The starting design is a nanobody of 121 residues, set against an XRE family transcriptional regulator from Bifidobacterium adolescentis, possibly just one domain of it. All structures and outcomes here are computed, so every gain or loss of binding is a prediction rather than a measurement.

Target sequence: MTYGNINDMASARIRAVMAAQNIPVAKVAEVWHQSVDMASRRINGTVELKLSEIDAFASNTGYKPIDFLADRFEIKMPALADVA

Starting nanobody: QVQLVESGGGLVQAGGSLRLSCAASGYTNGVVVFGWFRQAPGKEREGVAAMIVFTGKTLYADSVKGRFTISRDKGKNTVYLQMDSLKPEDTATYYCAAAVYLDSPDPYDHWGQGTQVTVSS

Modelled complex:
């Protein structure tokens, strides 16, 4: 994946996790203490993410903050397939 | 560190109901999935129900769908398993489990000691 900057990489990974875990923008907005519009602009990459926003998203979704900034990224799902 | 303590197990007749409780303490804000598991003597432990904390989505094993309900009282930091229409095959030790990171296919690193459920015919 080619990124123009590290923020584009982080926001794209956040969007990927949101899609995989069916997380609505409103839930992310609650975690970030922002309006839906403010959160949406950060999620789509038009406004830069703060490290605190990455940290909060990671802790609510089962990731470490570094996962959003590292060279590689893998989608993680709740491990429920064997149990359901 | 997350500590989990189950309660509410016991003996119940087939067709009856029982509610298990799982009291969570410690770094509970970091938990992303709560799960209920069970293990009958001589059998492998199996997952029964799970709740994804962030979205509230619940998942169930096919054998318990429509009979068991996982729920959570965030204010009491407690997860419940409501078990209705109990069958003798539901007899098992039931465990509460929690995952903080989704870094493996079985991410549940925190487990309670278990509570016994026995369903008589």
């Amino acid at each position: 994946m080619t990124y123009g900057n590290i923020n584009d990489m982080a926001s794209a990974r956040i969007r990927a996790v949101m899609a995989a875990q069916n997380i609505p923008v409103a839930k992310v907005a609650e975690v970030w203490h922002q309006s839906v519009d403010m959160a949406s602009r950060r999620i789509n990459g038009t406004v830069e993410l703060k490290l605190s926003e990455i940290d909060a998203f990671a802790s609510n979704t089962g990731y470490k903050p570094i996962d959003f900034l590292a060279d590689r990224f893998e989608i993680k799902m709740p491990a429920l397939a064997d149990v359901a | 560190q997350v500590q989990l303590v189950e309660s509410g197990g016991g003996l119940v007749q087939a067709g009856g109901s029982l509610r298990l409780s799982c009291a969570a303490s410690g770094y509970t804000n970091g938990v992303v999935v709560f799960g209920w598991f069970r293990q009958a003597p001589g059998k492998e432990r199996e997952g029964v129900a799970a709740m994804i904390v962030f979205t509230g989505k619940t998942l169930y094993a096919d054998s318990v769908k429509g009979r068991f309900t996982i729920s959570r009282d965030k204010g009491k930091n407690t997860v419940y398993l409501q078990m209705d229409s109990l069958k003798p095959e539901d007899t098992a030790t039931y465990y509460c489990a929690a995952a903080v990171y989704l870094d493996s296919p079985d991410p549940y690193d925190h487990w309670g000691q278990g509570t016994q459920v026995t369903v008589s015919s």

Numbering runs sequentially along each chain. In the binder's CDR1, Val32 lies against target Asn60, Thr61 and Gly62. In CDR2, Phe54 rests on a patch around target Ile23 and Val31, while in CDR3, Tyr101 and Leu102 meet the loop from target Gly62 to Lys64. The target's C-terminal tail runs past binder Val33, Phe37, Ala50, Ile52, Leu59 and Leu102. Each step changes the parent, meaning the best design so far, and is compared with it.

Problem: Binder Leu102 packs against target Lys76 and Pro78 and shares a backbone hydrogen bond with Gly62. What does L102D do?

Solution: It is predicted to impair binding, and the parent stays. No reliable pose emerges. Despite the nearby lysine, a carboxylate is probably a poor substitute for nonpolar contact with proline.

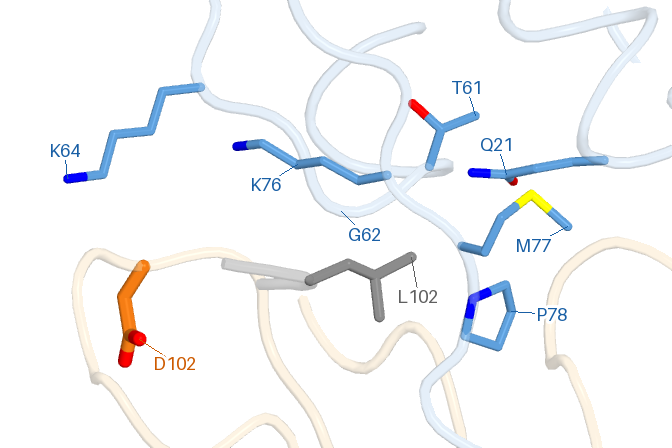
L102D laid onto the parent's pose near target Gly62, Lys76 and Pro78, with the old side chain gray, the new one orange and target residues blue. In every panel, a dashed line is a polar contact in that particular model; some don't hold up in repeat predictions, and the text doesn't count them.

Problem: Does L102G, which removes that leucine's side chain from target Lys76 and Pro78, fare differently?

Solution: This too is predicted to be harmful, and the binder cannot be placed with confidence. Glycine can still make backbone hydrogen bonds, so the side chain itself seems to matter.

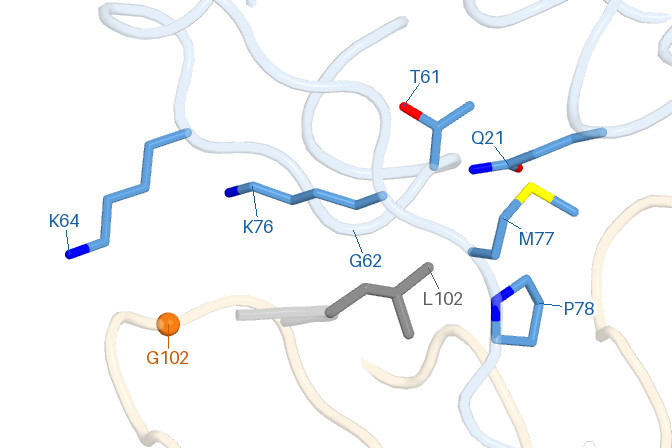
L102G laid onto the parent's pose, with target Gly62, Lys76 and Pro78.

Problem: Leu59 in the binder's CDR2 touches target Leu80. What comes of L59Y?

Solution: The change is predicted to be harmless but no improvement, so it is not kept. Tyrosine reaches target Leu80 and Ala81, while the pose shifts and binder Phe37 loses target Val83. Gain and loss may cancel.

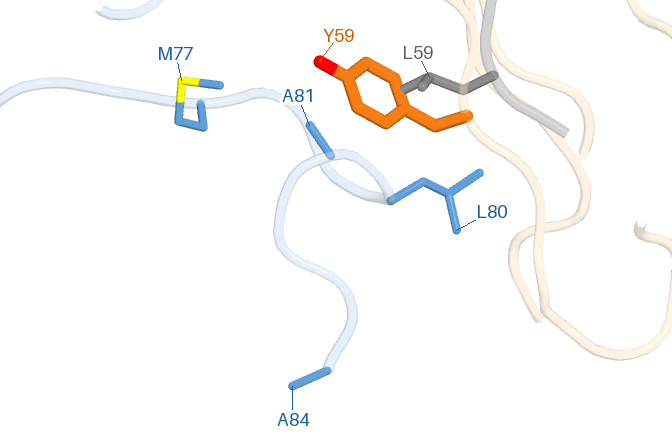
L59Y beside target Leu80 and Ala81.

Problem: Pro107 in the binder's CDR3 has no lasting contact with the target. What happens with P107E?

Solution: It is predicted to improve binding and joins the parent. Glu107 hydrogen-bonds to the backbone of target Ala79, and binder Asp103 gains a salt bridge with target Lys76. These polar links to the tail plausibly outweigh the loss of binder Phe37's contact with target Val83.

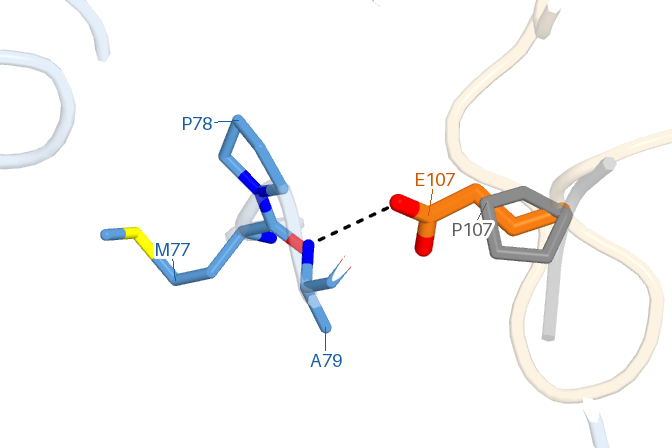
P107E with target Met77, Pro78 and Ala79.

Problem: Binder Tyr101 lies against target Tyr63 and Lys64. How does Y101F, which removes only the hydroxyl, affect binding?

Solution: It is predicted to be very harmful, leaving no dependable pose. The hydroxyl may suit these partly polar surroundings, but the parent shows no hydrogen bond to the target that would explain the loss.

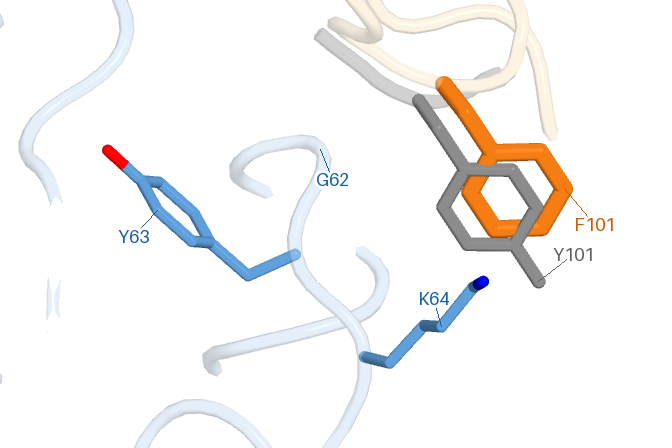
Y101F beside target Gly62, Tyr63 and Lys64.

Problem: What if Y101G takes the whole ring away from target Tyr63 and Lys64?

Solution: The change is predicted to impair binding. Gly101 only grazes target Gly62, and binder Val32 loses target Asn60. Lost packing is the likely cost, though the contacts do not explain why phenylalanine fares worse than glycine.

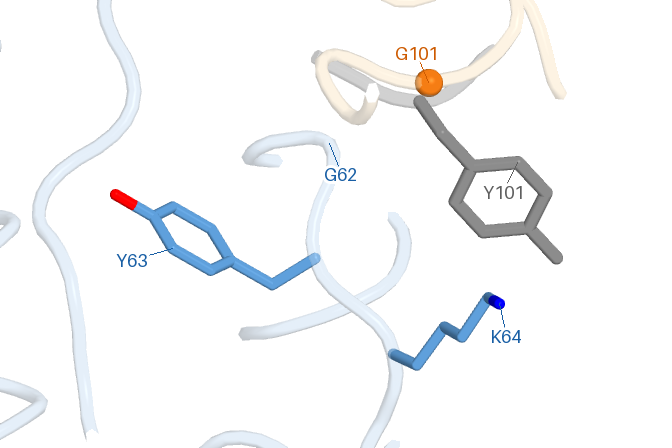
Y101G with target Gly62, Tyr63 and Lys64.

Problem: Binder Phe54 covers target Ile23, Lys27, Val31, Asn60 and Thr61, and binder Leu59 touches Leu80. Binder Leu102 now meets target Gly62, Lys76, Met77 and Pro78. What do F54L, L59N and L102V do together?

Solution: They are predicted to impair binding severely, and no convincing pose is found. Each trims nonpolar surface from a contact, but their separate costs cannot be told apart.

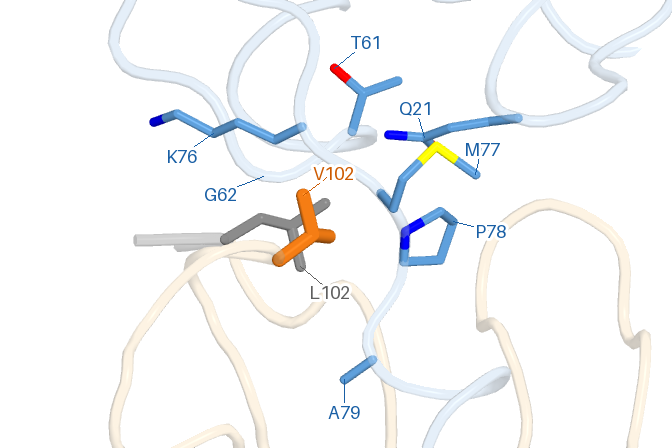
L102V, one of this step's changes, near target Gly62, Lys76, Met77 and Pro78.

Problem: L102F puts an aromatic ring where the binder's leucine meets target Gly62 and Lys76 to Pro78. How does the site respond?

Solution: The ring is predicted to be very harmful, and the pose becomes uncertain. Together with the aspartate and glycine results, this suggests a site that needs leucine's shape as well as its nonpolar character.

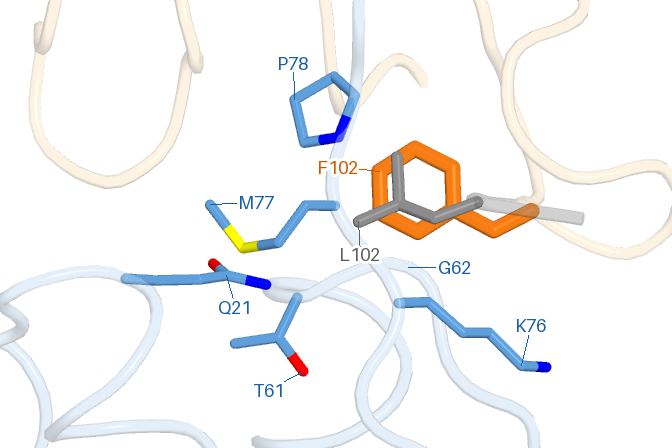
L102F among target Gly62, Lys76, Met77 and Pro78.

Problem: Binder Phe54 spans the target patch from Ile23 and Val31 to Thr61. What is the effect of F54H?

Solution: Histidine is predicted to impair binding sharply, with no trustworthy placement of the binder. Its smaller, more polar ring is probably a poor cover for isoleucine and valine.

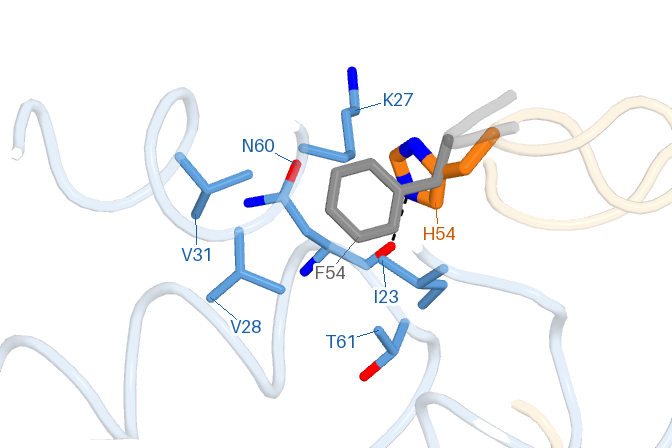
F54H facing target Ile23, Lys27, Val31, Asn60 and Thr61.

Problem: Binder Val32 sits against target Asn60, Thr61 and Gly62. What follows from adding a carbon with V32L?

Solution: This is predicted to be strongly harmful, and no clear pose remains. Leucine is longer and branches farther from the backbone, which may not suit such a close approach to the target.

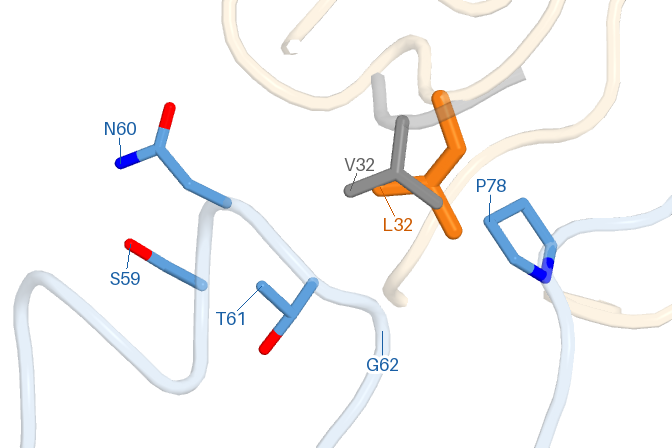
V32L next to target Asn60, Thr61 and Gly62.

Problem: Ile52 in the binder's CDR2 touches target Pro78. How does I52M compare?

Solution: Methionine is predicted to be helpful and is carried forward. It keeps target Pro78 and also reaches Gln21, probably because its chain is longer and more flexible. Elsewhere, backbone hydrogen bonds join binder Gly47 to target Leu80 and binder Phe54 to target Lys27, and binder Glu107 settles against target Pro78.

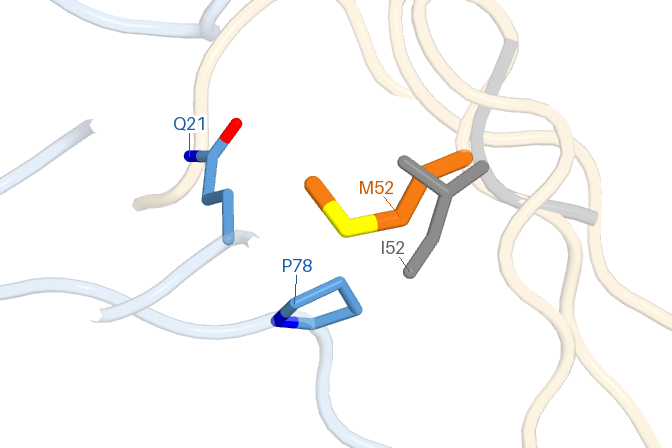
I52M with target Gln21 and Pro78.

Problem: Binder Val32 packs on target Asn60 to Gly62, binder Asp103 pairs with target Lys76, and binder Ser104 brushes target Ala79. What do V32Q, D103T and S104F bring?

Solution: The set is predicted to be highly harmful and yields no reliable pose. Threonine cannot keep the salt bridge, and glutamine may crowd valine's place, but no single change can be blamed.

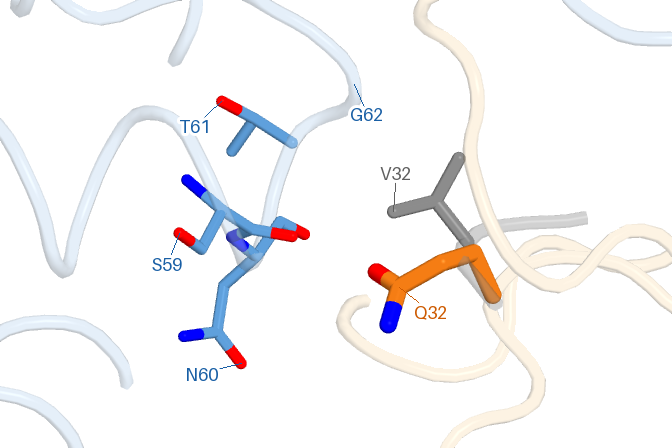
V32Q, one of this step's changes, beside target Asn60, Thr61 and Gly62.

Problem: What does V32G do, leaving no side chain where the binder's valine meets target Asn60 to Gly62?

Solution: It is predicted to impair binding greatly, and the binder's position is again unresolved. With both leucine and glycine faring badly, the site seems to need filling by a compact side chain.

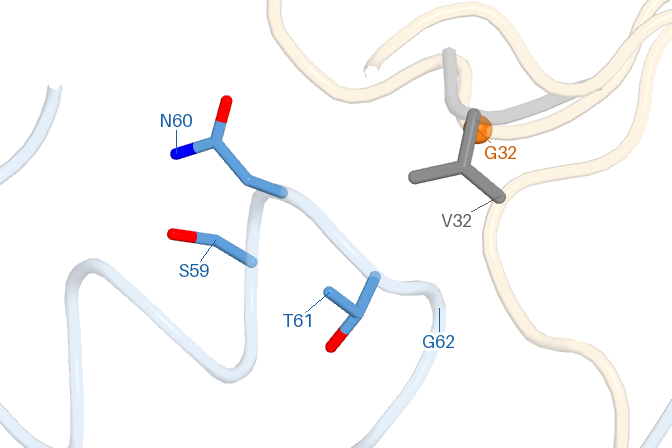
V32G with target Asn60, Thr61 and Gly62.

Problem: Binder Tyr101 rests on target Tyr63 and Lys64, binder Leu102 meets Gly62 and the tail, and binder Pro105 skims Asp82. What results from Y101G, L102Y and P105D?

Solution: Together they are predicted to be very harmful. The pose shifts, with Gly101 just reaching target Gly62, Tyr102 grazing Lys64 and Pro65, and Asp105 holding no steady contact. The binder also loses its links from Val32, Gly47 and Asp103 to target Asn60, Leu80 and Lys76, respectively. The new tyrosine appears to replace neither of the original anchors.

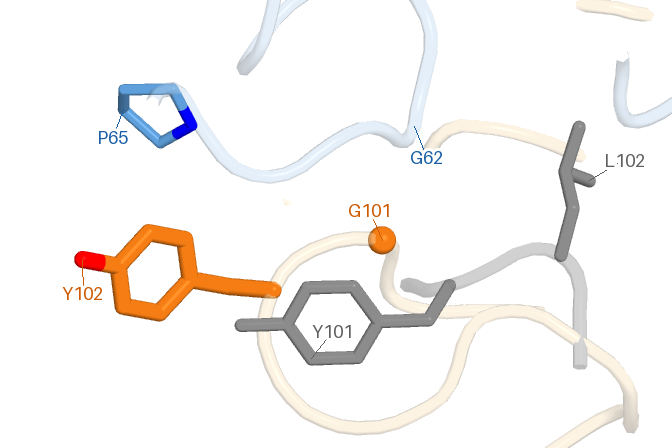
L102Y and Y101G near target Gly62 and Pro65, with the parent laid onto the new pose.

Problem: Asn29 in the binder's CDR1 makes no steady contact with the target. Does N29G matter?

Solution: It is predicted to leave binding about the same and is not adopted. Gly29 also stays clear of the target, which probably explains the tolerance, although the backbone bond from binder Gly47 to target Leu80 disappears.

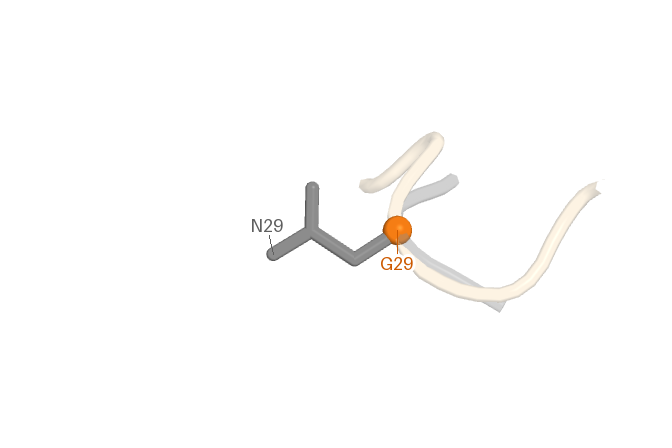
N29G, with no target residue near enough to draw.

Problem: Binder Gly30 lightly touches target Ser59, binder Lys57 skims target Ala20, Gln21, Asn22 and Met77, and binder Asp106 has no steady partner. How do G30S, K57T and D106G fare?

Solution: They are predicted to improve binding, and all three enter the parent. Ser30 still only brushes target Ser59, while Thr57 and Gly106 make no lasting contact. Binder Leu59 gains target Ala79, but binder Gly47 loses its bond to Leu80 and binder Glu107 leaves Pro78. These contacts do not explain the gain, and no one change can take the credit.

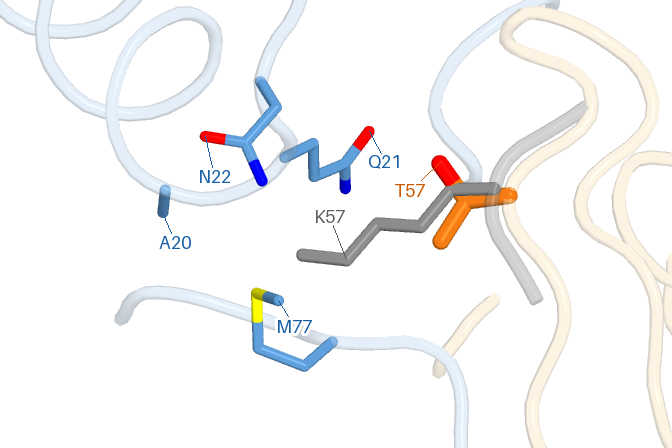
K57T, one of this step's changes, near target Ala20, Gln21, Asn22 and Met77.

Problem: Binder Val32 now touches target Asn60 and Gly62, binder Phe54 still covers its patch, and binder Leu59 lies along target Pro78 to Leu80. What about V32I, F54L and L59I?

Solution: The combination is predicted to be harmful. Ile32 keeps valine's contacts, but Leu54 holds only target Ile23, Ile59 holds only Leu80, and binder Leu102 stops packing on Gly62. Reduced coverage at binder positions 54 and 59 is a likely cause, though neither is tested alone here.

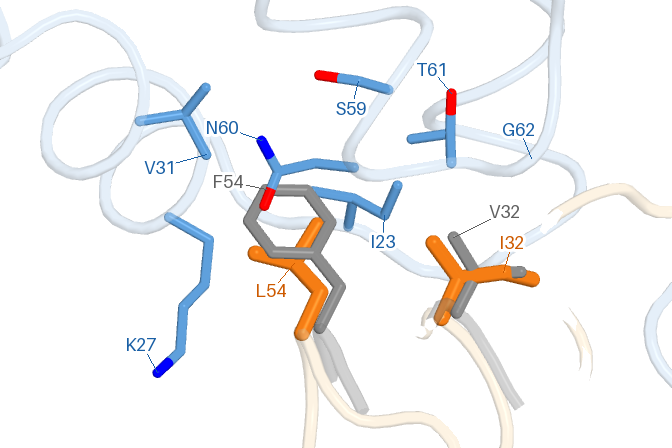
F54L and V32I with target Ile23, Lys27, Val31 and Ser59 to Gly62.

Problem: Y101S offers a small hydroxyl-bearing side chain in place of the tyrosine on target Tyr63 and Lys64. How does it do?

Solution: Serine is predicted to impair binding. Like glycine, it makes only faint contact with target Gly62, and binder Val32 loses target Asn60. A hydroxyl without the ring's reach seems insufficient.

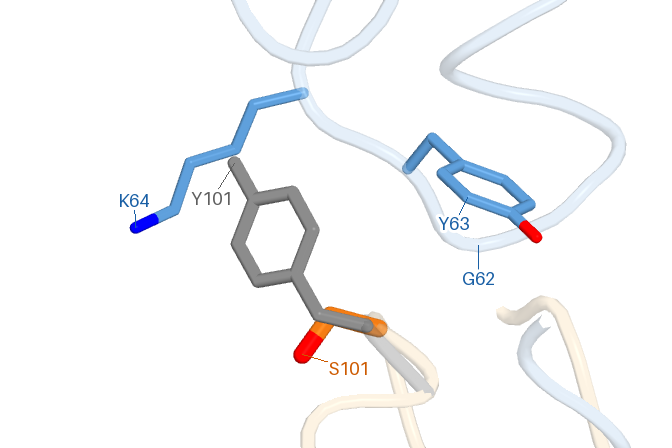
Y101S beside target Gly62, Tyr63 and Lys64.

Problem: L102Q places an uncharged amide where the binder's leucine meets target Gly62, Lys76, Met77 and Pro78. What is the result?

Solution: It is predicted to be severely harmful, with no well-defined pose. Glutamine is near leucine in size, but its polar tip probably sits poorly against methionine and proline.

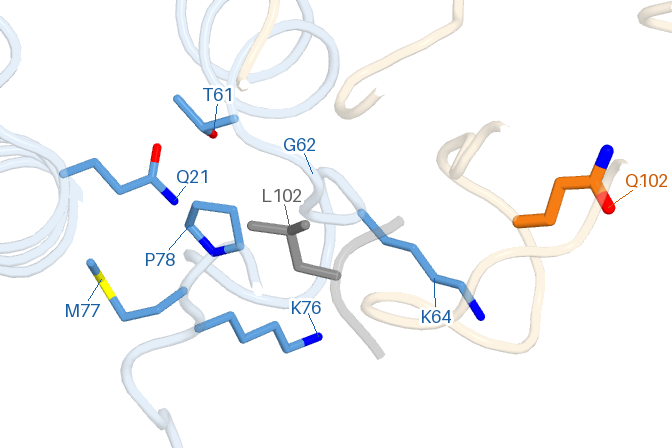
L102Q laid onto the parent's pose, with target Gly62, Lys76, Met77 and Pro78.

The best design overall carries P107E, I52M, G30S, K57T and D106G. It is predicted to bind far better than the start, with moderate confidence in the modelled interface.

Final sequence: QVQLVESGGGLVQAGGSLRLSCAASGYTNSVVVFGWFRQAPGKEREGVAAMMVFTGTTLYADSVKGRFTISRDKGKNTVYLQMDSLKPEDTATYYCAAAVYLDSPGEYDHWGQGTQVTVSS

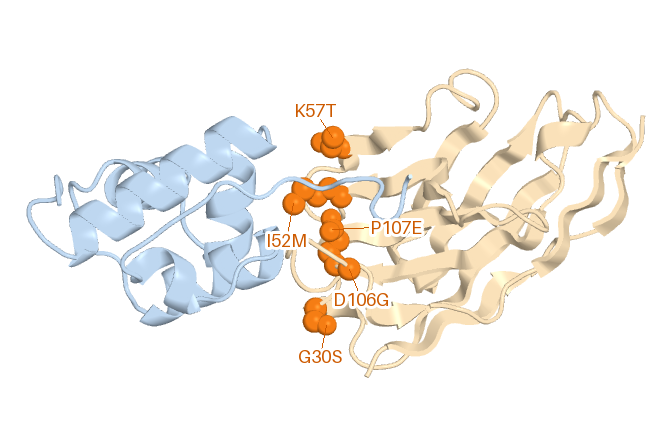
The whole final complex, with the target pale blue, the binder pale orange and the side chains that differ from the start as orange spheres.

Against this target, the predictions favor a closely fitted core at binder positions 32, 54, 101 and 102. Position 32 suits a compact valine against target Asn60 and Gly62, and position 54 a phenylalanine across Ile23, Lys27, Val31, Asn60 and Thr61. Position 101 prefers a complete tyrosine on target Tyr63 and Lys64. Position 102 prefers leucine, with its backbone bonded to target Gly62 and its side chain against Lys76 to Pro78.

Around that core, the predictions favor holding the target's tail. A flexible methionine at binder position 52 links target Pro78 with Gln21 and Thr61, while binder Val33, Phe37 and Leu59 supply nonpolar packing along the tail. Binder Asp103 and Arg45 form salt bridges with target Lys76 and Asp82, respectively. Glutamate is favored over proline at binder position 107, although in the final model it is binder Tyr108 that bonds to the backbone of target Ala79.

The changes to avoid, by these predictions, are leucine or glycine at binder position 32, histidine at 54, loss of either ring or hydroxyl at 101, and a polar, aromatic or absent side chain at 102. The predicted gains come from changes around these anchors that leave the anchors themselves intact.